# Reading a nanobody interface on the DUF3168 domain-containing protein from Lachnospiraceae

Target, the DUF3168 domain-containing protein: MAGFNWNQFYTLFKAKMGDSCTVGRYTIPKLPTYPYCDIALLDNSGGNYDLQGHESSLTPLITITVYDNNYGDARCYEVSMKAKELMLSYGFQCRTGPVKIDNTDPAVARWVARYQRIFGSGDELRKLR

Starting nanobody, numbered sequentially along the chain: QVQLVESGGGLVQAGGTLKLSCAASGSISSLDYMAWYRQAPGKQRELVASIFKSGQISYADSVKGRFTISKDNAENTLYLRMNSLKPEDTAVYYCKASLFRGGKYYAYWGQGTQVTVSS

Predicted complex (target, then binder):
Amino acid sequence: MAGFNWNQFYTLFKAKMGDSCTVGRYTIPKLPTYPYCDIALLDNSGGNYDLQGHESSLTPLITITVYDNNYGDARCYEVSMKAKELMLSYGFQCRTGPVKIDNTDPAVARWVARYQRIFGSGDELRKLR
Amino acid sequence: QVQLVESGGGLVQAGGTLKLSCAASGSISSLDYMAWYRQAPGKQRELVASIFKSGQISYADSVKGRFTISKDNAENTLYLRMNSLKPEDTAVYYCKASLFRGGKYYAYWGQGTQVTVSS
């Protein structure tokens, strides 16, 4: 079975983003420290099957949403592109964005991107370091 | 790699006008983002105006209605037209460009040009 561990991936991603932003998952805090980067696992469905019907790959779908206040779109762009660089280096394909999405609070900019990768047998996040 | 060189700074009286230029060593039509920043003595560098490849433009509140950002893709040059200049606009003005290419994010800065507005 392919080796994708969401908790290990999150820890690596957060460490690699460093001081560029605050990184979190699940629910954005009521009063976040901006720029704020949310990373969510939307789906991790199986893919190809072997001749015995066992699942042989995983396809995690990850959404990265960047929020910022009082600086227009400039910091959202920069954080989103740094995150894209990381996701591509991990072998993910960028499916959509990064792109600005309207927010109910117009004082807070919101940029969204989605990434997906197939993890087959022998693939492990630990090999990505 | 893109090299950026600013020009057009100088000394001007309050209420005056200056036009800054930022010449790029390569095509700017492929850049995702270009911007002007400024840094006054004793202050942090701040965004003044930005233009995205999409054509989206934004300005700092302190310069809205007075400054105009534009670019000329044929001349590979970014501009900042500054009208109704005030002493508080005195700063070194920097050009910035960014793009995402080949799986990597690149950012380039110019060396800056001094703008001094006398009262």
């Amino acid at each position: 079975m392919a080796g994708f561990n969401w908790n290990q991936f999150y820890t690596l991603f957060k460490a690699k983003m460093g001081d560029s932003c605050t990184v979190g998952r699940y629910t954005i805090p009521k009063l976040p420290t901006y720029p704020y980067c949310d990373i969510a696992l939307l789906d991790n469905s199986g893919g190809n099957y072997d001749l015995q019907g066992h699942e042989s790959s995983l396809t995690p779908l990850i959404t990265i949403t960047v929020y910022d206040n009082n600086y227009g779109d400039a910091r959202c762009y920069e954080v989103s592109m740094k995150a894209k660089e990381l996701m591509l280096s991990y072998g993910f394909q960028c499916r959509t964005g990064p792109v600005k999405i309207d927010n109910t609070d117009p004082a807070v900019a919101r940029w969204v991107a989605r990434y997906q990768r197939i993890f087959g047998s022998g693939d492990e996040l630990r090999k990505l370091r | 790699q893109v090299q950026l060189v600013e020009s057009g700074g100088g000394l001007v009286q309050a209420g005056g006008t200056l036009k800054l230029s930022c010449a790029a060593s390569g095509s700017i039509s492929s850049l995702d983002y270009m911007a002007w920043y400024r840094q006054a003595p004793g202050k942090q560098r701040e965004l003044v105006a930005s233009i995205f490849k999409s054509g989206q433009i934004s300005y700092a509140d302190s310069v809205k209605g007075r400054f105009t950002i534009s670019k000329d893709n044929a001349e590979n040059t970014l501009y900042l037209r500054m009208n109704s200049l005030k002493p508080e606009d005195t700063a070194v003005y920097y050009c910035k460009a960014s793009l995402f290419r080949g799986g990597k994010y690149y950012a380039y800065w110019g060396q800056g040009t001094q703008v001094t507005v006398s009262s």

No one has measured binding here; the structures and the outcomes are all computed predictions.

## The CDR3 loop

What happens when a residue with no side chain gets a long, charged one? The first design carries p.Gly103Arg, in CDR3.

Prediction: the mutation is favored by the calculation, and the design becomes the template. Gly103 only grazes the target's Glu85 and Leu88. Arg103 lies against Leu88, and its side chain hydrogen-bonds to that residue's backbone. The likely reason is reach: arginine has a side chain to offer, and glycine has none.

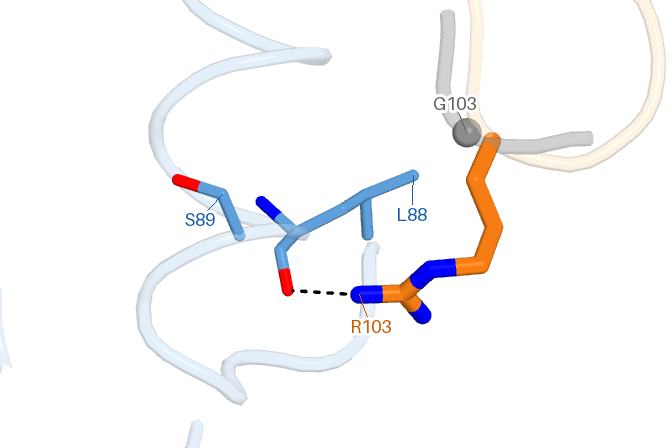
Close-up of p.Gly103Arg with the target's Leu88 and Ser89 (blue), the old side chain in gray and the new one in orange. Only one of the repeated predictions is pictured each time, with dashes for its possible hydrogen bonds; only those that persist from model to model count as bonds in the text.

Now consider a greasy CDR3 residue made small and polar. What does p.Leu99Ser do?

Prediction: it ranks worse, so the template stays. Leu99 has only a light contact with the target's Tyr77, and Ser99 has no steady contact at all. The neighboring Ser98 gains a hydrogen bond to Tyr77, while Asp32 in CDR1 loses its own. Serine is probably too short and too polar to replace leucine beside an aromatic ring.

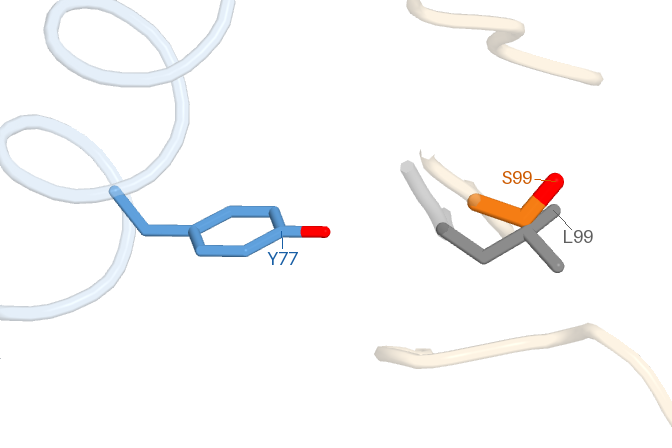
Close-up of p.Leu99Ser with the target's Tyr77.

How much of a large aromatic residue can be cut away? In p.Tyr105Ala, also in CDR3, almost all of the side chain goes.

Prediction: strongly deleterious, and the template is kept. Tyr105 packs against the target's Tyr77 and Met81, and its backbone hydrogen-bonds to Glu85. With Ala105 the model finds no reliable placement, so there are no new contacts to compare. Lost bulk is the plausible cause, since alanine is too small to cover the same surface.

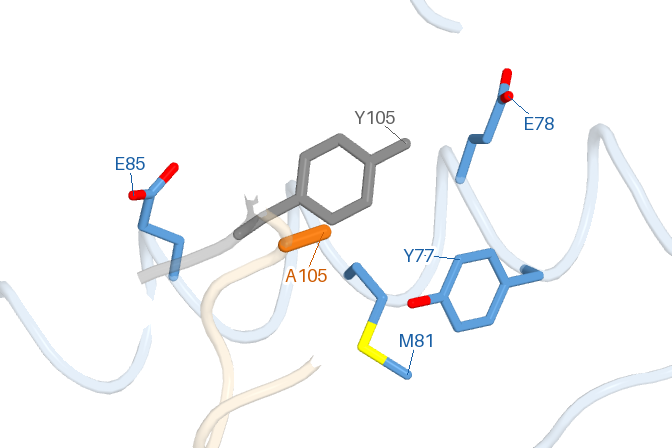
Close-up of p.Tyr105Ala, laid onto the earlier design's pose, with the target's Tyr77, Glu78, Met81 and Glu85.

## CDR2 and CDR1 alongside CDR3

Can a flexible nonpolar chain stand in for an aromatic ring? The next design tests p.Phe52Met in CDR2.

Prediction: the mutation is expected to hurt badly, and the template does not change. Phe52 packs on the target's Asp73, Tyr77 and Trp111. Met52 keeps Tyr77 and Trp111 but loses Asp73. Methionine is nonpolar too, so the missing aromatic ring may be what matters between two aromatic target residues. One lost contact hardly accounts for so large a drop.

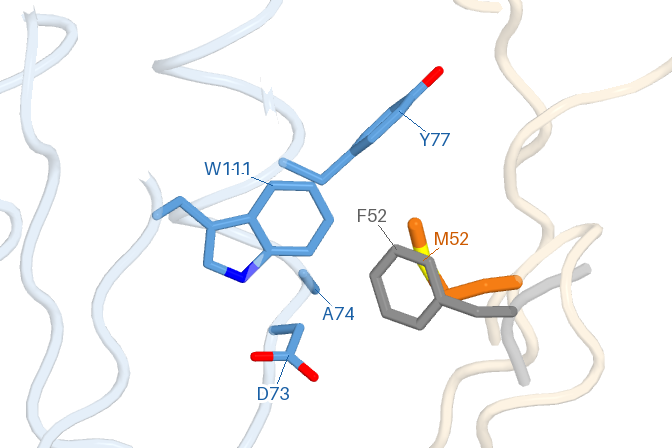
Close-up of p.Phe52Met with the target's Asp73, Ala74, Tyr77 and Trp111.

What if two aromatic residues turn polar together, one in CDR1 and one in CDR3? This design is p.Tyr33Asn/p.Phe100Asp.

Prediction: the effect is negative and large, so the template stands. In the template, Tyr33 packs on the target's Ala74 and Tyr77, while Phe100 packs on Met81, Lys84, Glu85 and Leu88. The changed design has no trustworthy pose. Both mutations put polar groups where rings had packed, a likely problem, but this pair cannot show which one does the harm.

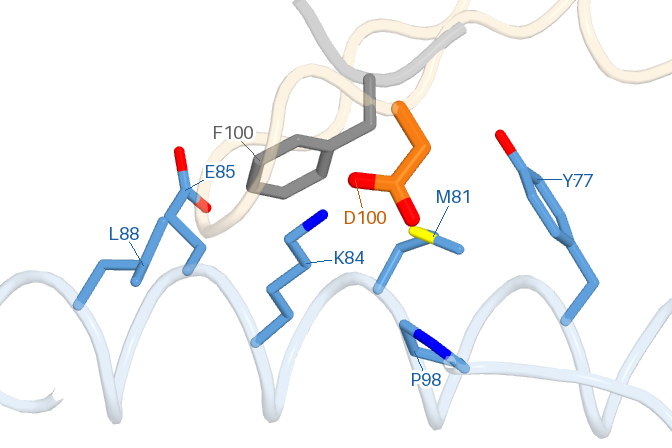
Close-up of p.Phe100Asp from the double mutant, laid onto the earlier design's pose, with the target's Tyr77, Met81, Lys84, Glu85, Leu88 and Pro98.

Is there room for a long side chain at the start of CDR2? Here p.Ser50Arg replaces a small residue with a large, positively charged one.

Prediction: strongly disfavored by the calculation; the template remains. Ser50 makes only a slight contact with the target's Ala74, and the model cannot place the Arg50 version with confidence. Size and charge are the probable trouble, as arginine needs space and water or a partner, and a small serine leaves little sign of either.

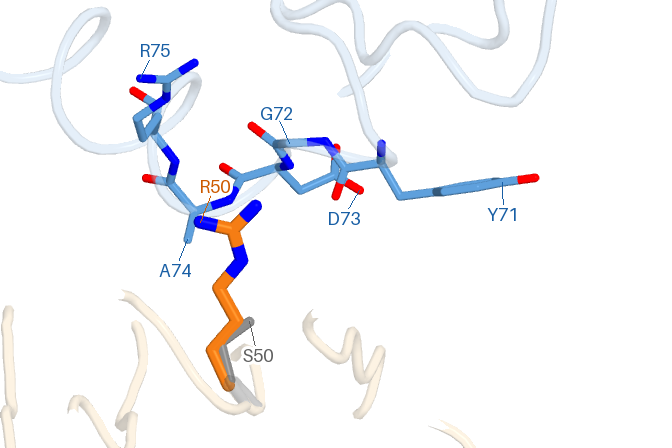
Close-up of p.Ser50Arg, laid onto the earlier design's pose, with the target's Tyr71, Gly72, Asp73, Ala74 and Arg75.

Could extra tyrosine help? The design p.Ser58Tyr/p.Phe100Tyr enlarges a CDR2 serine and adds a hydroxyl to the CDR3 phenylalanine.

Prediction: it ranks far worse, and the template carries on. Ser58 lightly touches the target's Tyr71, and Phe100 has its packing on Met81, Lys84, Glu85 and Leu88. No dependable interface is modelled for the pair. Added bulk at one site and added polarity at the other are both possible causes, and this design alone does not separate them.

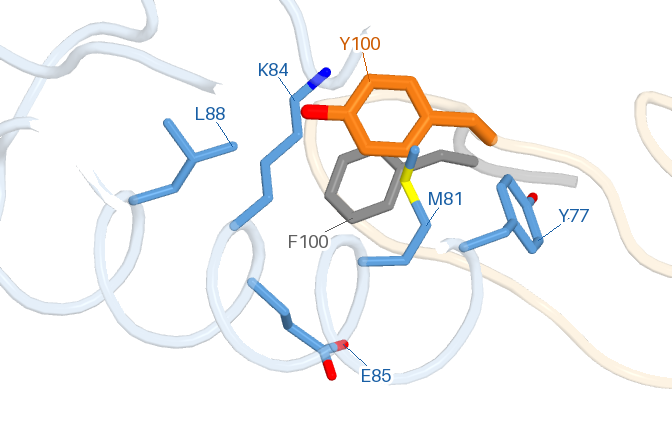
Close-up of p.Phe100Tyr from the double mutant, laid onto the earlier design's pose, with the target's Tyr77, Met81, Lys84, Glu85 and Leu88.

## Charged and aromatic positions in CDR3 and CDR1

What is a positive charge worth at the base of CDR3? The mutation p.Lys96Leu removes it and leaves a nonpolar chain.

Prediction: deleterious by a wide margin, so the template is unchanged. Lys96 forms a salt bridge with the target's Glu78. Uncharged leucine cannot, which probably leaves that glutamate without its partner. The model gives no firm pose for the Leu96 version.

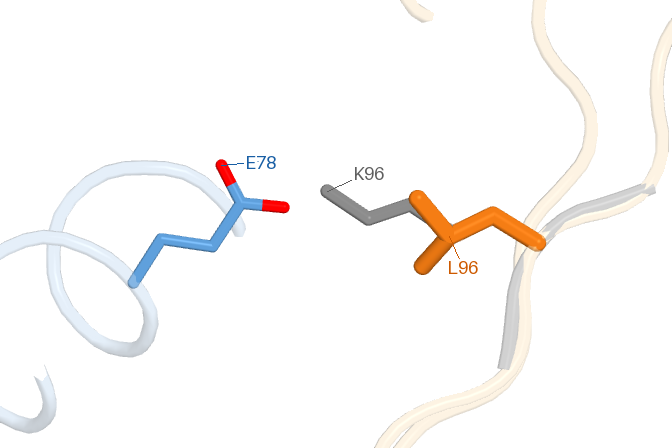
Close-up of p.Lys96Leu, laid onto the earlier design's pose, with the target's Glu78.

Suppose Phe100 changes alone, to an acid. What does p.Phe100Glu do?

Prediction: it is expected to hurt, and severely; the template holds. The phenylalanine's packing on the target's Met81, Lys84, Glu85 and Leu88 has no reliable replacement in the model. A charged group is a poor match for nonpolar Met81 and Leu88, and it also brings a second negative charge near Glu85. Lys84 nearby does not appear to make up for this.

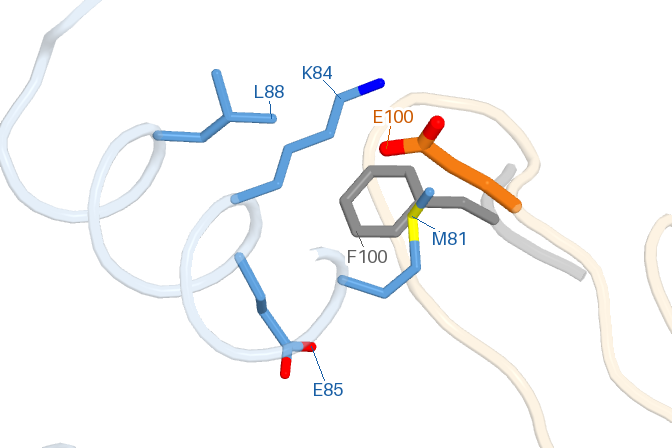
Close-up of p.Phe100Glu, laid onto the earlier design's pose, with the target's Met81, Lys84, Glu85 and Leu88.

Would histidine, a ring with polar atoms, be a fair compromise in both loops? The design is p.Tyr33His/p.Phe100His.

Prediction: the predicted effect is negative and large, and the template survives. Tyr33 gives up modelled packing on the target's Ala74 and Tyr77, and Phe100 gives up its four-residue patch. No confident arrangement takes their place. Histidine is smaller than tyrosine and more polar than phenylalanine, which may explain the loss, though the two effects stay entangled.

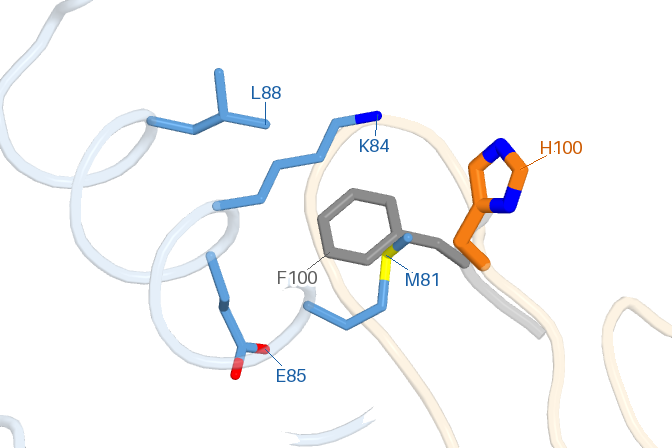
Close-up of p.Phe100His from the double mutant, laid onto the earlier design's pose, with the target's Met81, Lys84, Glu85 and Leu88.

Can a small acid in CDR1 give way to a large ring? That is p.Asp32Tyr.

Prediction: heavily disfavored, with no change of template. Asp32 hydrogen-bonds to the target's Tyr77 and packs on it. The Tyr32 version gets no settled pose. Tyrosine is much bulkier and lacks the negative charge, so it probably cannot fill the same compact, polar role.

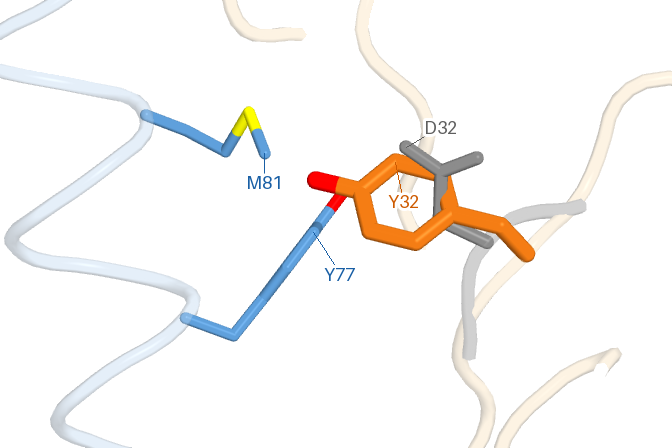
Close-up of p.Asp32Tyr, laid onto the earlier design's pose, with the target's Tyr77 and Met81.

## CDR3 from Ser98 to Lys104

Does Arg103 matter for its length or for its polar end? The mutation p.Arg103Leu keeps a nonpolar chain and drops the charge.

Prediction: far worse than the template, which therefore stays. Leu103 still packs on the target's Leu88, but the side chain's hydrogen bond to the Leu88 backbone is gone. Asp32 also loses both its hydrogen bond to Tyr77 and its packing there. Leucine has no polar group to replace arginine's, a likely part of the cost; why Asp32 lets go is not clear from the contacts.

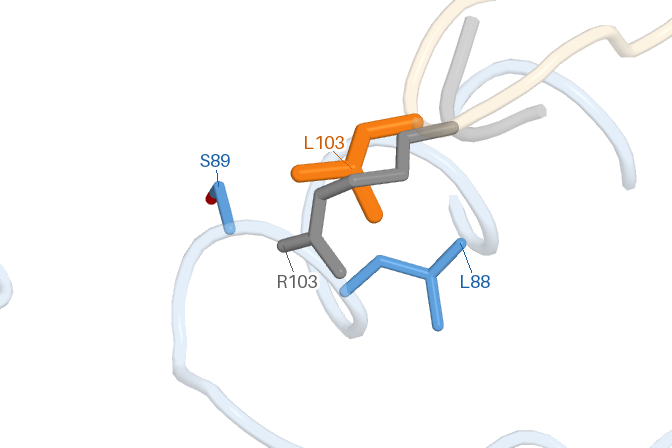
Close-up of p.Arg103Leu with the target's Leu88 and Ser89.

What about two residues that make only light contact? The design p.Ser98Thr/p.Lys104Thr adds a methyl group at one and removes a charge at the other.

Prediction: strongly deleterious, and the template persists. Ser98 brushes the target's Tyr77, and Lys104 brushes Glu85. The model offers no sure pose for the threonine pair. Losing a positive charge near Glu85 could contribute, but such slight contacts do not explain so large a fall, and the mutations are not separated.

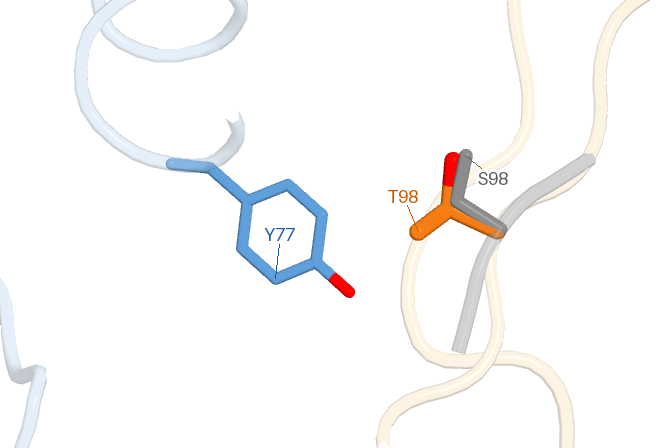
Close-up of p.Ser98Thr from the double mutant, laid onto the earlier design's pose, with the target's Tyr77.

What does one hydroxyl do at position 100 when nothing else changes? This is p.Phe100Tyr by itself.

Prediction: it ranks far worse, and the template is retained. The ring is still there, yet the packing on Met81, Lys84, Glu85 and Leu88 is not recovered in any confident pose. The added polar group is the probable fault. This mutation alone is enough for a large loss, so the earlier pair with p.Ser58Tyr says little about Ser58.

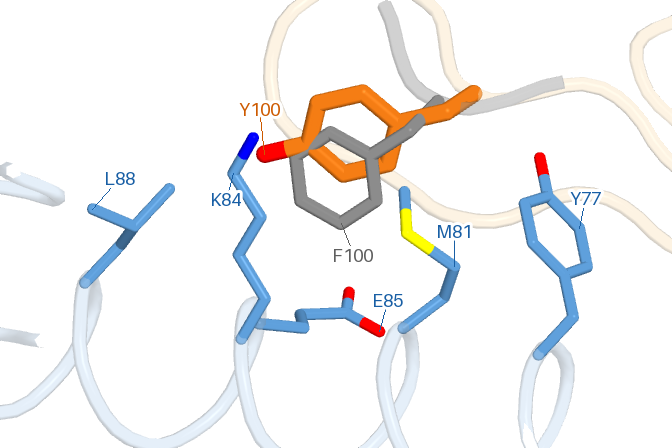
Close-up of p.Phe100Tyr with the target's Tyr77, Met81, Lys84, Glu85 and Leu88.

## CDR1, CDR3 and the edge of CDR2

If CDR1 position 33 becomes nonpolar and flexible, what follows? The mutation is p.Tyr33Met.

Prediction: beneficial, and this design is the new template. Met33 packs on the target's Ala74 and Tyr77, just as Tyr33 does. Around it, Ser98 now packs on Tyr77 and Tyr105 on Lys82, while Tyr105's backbone loses its hydrogen bond to Glu85. A wholly nonpolar side chain may simply suit this spot better.

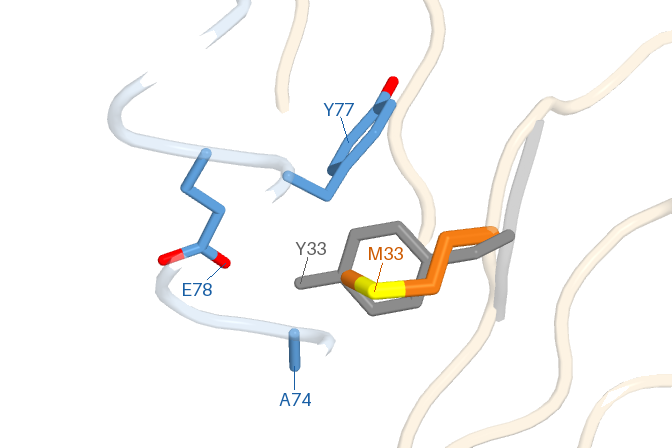
Close-up of p.Tyr33Met with the target's Ala74, Tyr77 and Glu78.

Does position 105 need a ring, or only bulk? Try p.Tyr105Leu.

Prediction: neutral, so the template stays in place. Leu105 packs on the target's Tyr77, Glu78 and Met81, and its backbone hydrogen-bonds to Glu85. Lys82 is lost here, as are Tyr37's hydrogen bond to Glu78 and Lys104's packing on Glu85, while Phe100's backbone gains a hydrogen bond to Tyr77. Leucine seems to supply enough nonpolar bulk, which alanine does not.

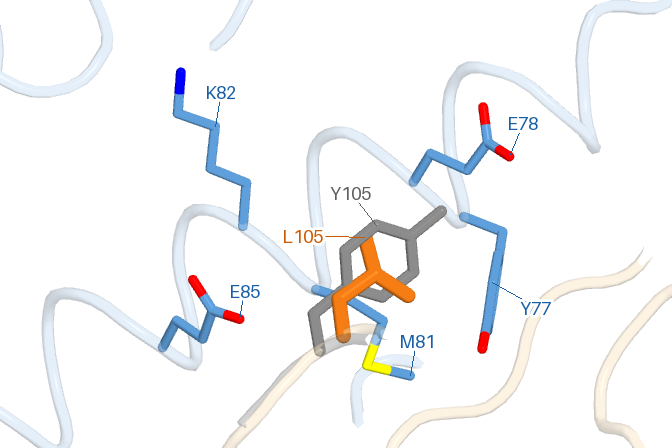
Close-up of p.Tyr105Leu with the target's Tyr77, Glu78, Met81, Lys82 and Glu85.

Can changes at the rim matter? The design p.Tyr59His/p.Ala107Arg alters the end of CDR2 and the end of CDR3.

Prediction: the effect is positive, and the design replaces the template. His59 trades a faint touch on the target's Tyr71 for one on Asn70, and Arg107 lightly meets Glu85, where Ala107 has no steady contact. Tyr105 regains its backbone hydrogen bond to Glu85 and packs there, while Lys104 stops packing on it. Opposite charges at Arg107 and Glu85 may help, but the gain belongs to the pair.

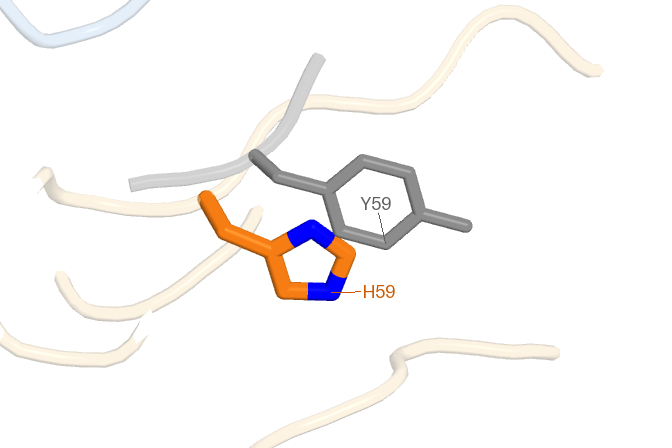
Close-up of p.Tyr59His, with no target residue close enough to be drawn.

This last design is the best overall, predicted to be far better than the start, and it carries p.Tyr33Met/p.Tyr59His/p.Gly103Arg/p.Ala107Arg.

Final nanobody: QVQLVESGGGLVQAGGTLKLSCAASGSISSLDMMAWYRQAPGKQRELVASIFKSGQISHADSVKGRFTISKDNAENTLYLRMNSLKPEDTAVYYCKASLFRGRKYYRYWGQGTQVTVSS

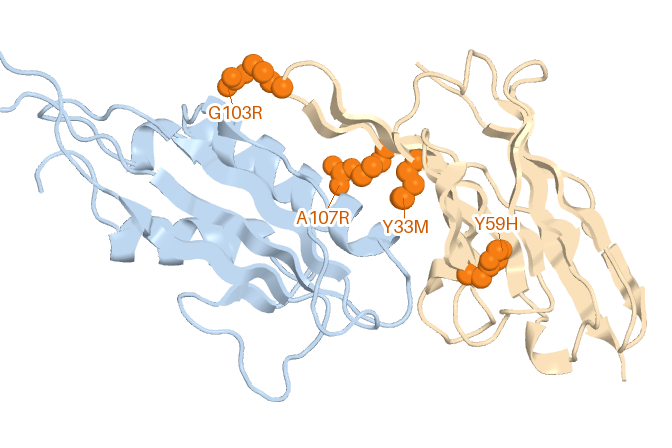
The whole final complex, with the target in pale blue, the binder in pale orange and the side chains that differ from the start as orange spheres.

## What this target wants from a binder

The predictions favor a binder centered on the target's Tyr77, with nonpolar side chains around it and a few well-placed polar ones.

Position 100 is the strictest: phenylalanine is favored, and tyrosine or glutamate alone costs a great deal. Aspartate and histidine fare just as badly, though only in pairs. Position 52 favors phenylalanine over methionine, beside Tyr77 and Trp111. Position 105 needs bulk rather than a ring, since leucine matches tyrosine and alanine fails. Position 33 favors methionine; asparagine and histidine appear only in failing pairs, so their own effects are unknown.

Among the polar positions, the calculation favors Lys96 facing Glu78, Asp32 on Tyr77, and Arg103 reaching the Leu88 backbone. At 103, leucine ranks far below arginine, and glycine also ranks lower.

What to avoid, on these predictions, is polarity at position 100, a large charged chain at position 50, and serine at position 99. Ser98, Lys104 and Ser58 are best left alone until each is tested singly. His59 and Arg107 are worth keeping together, because nothing here shows which of them helps.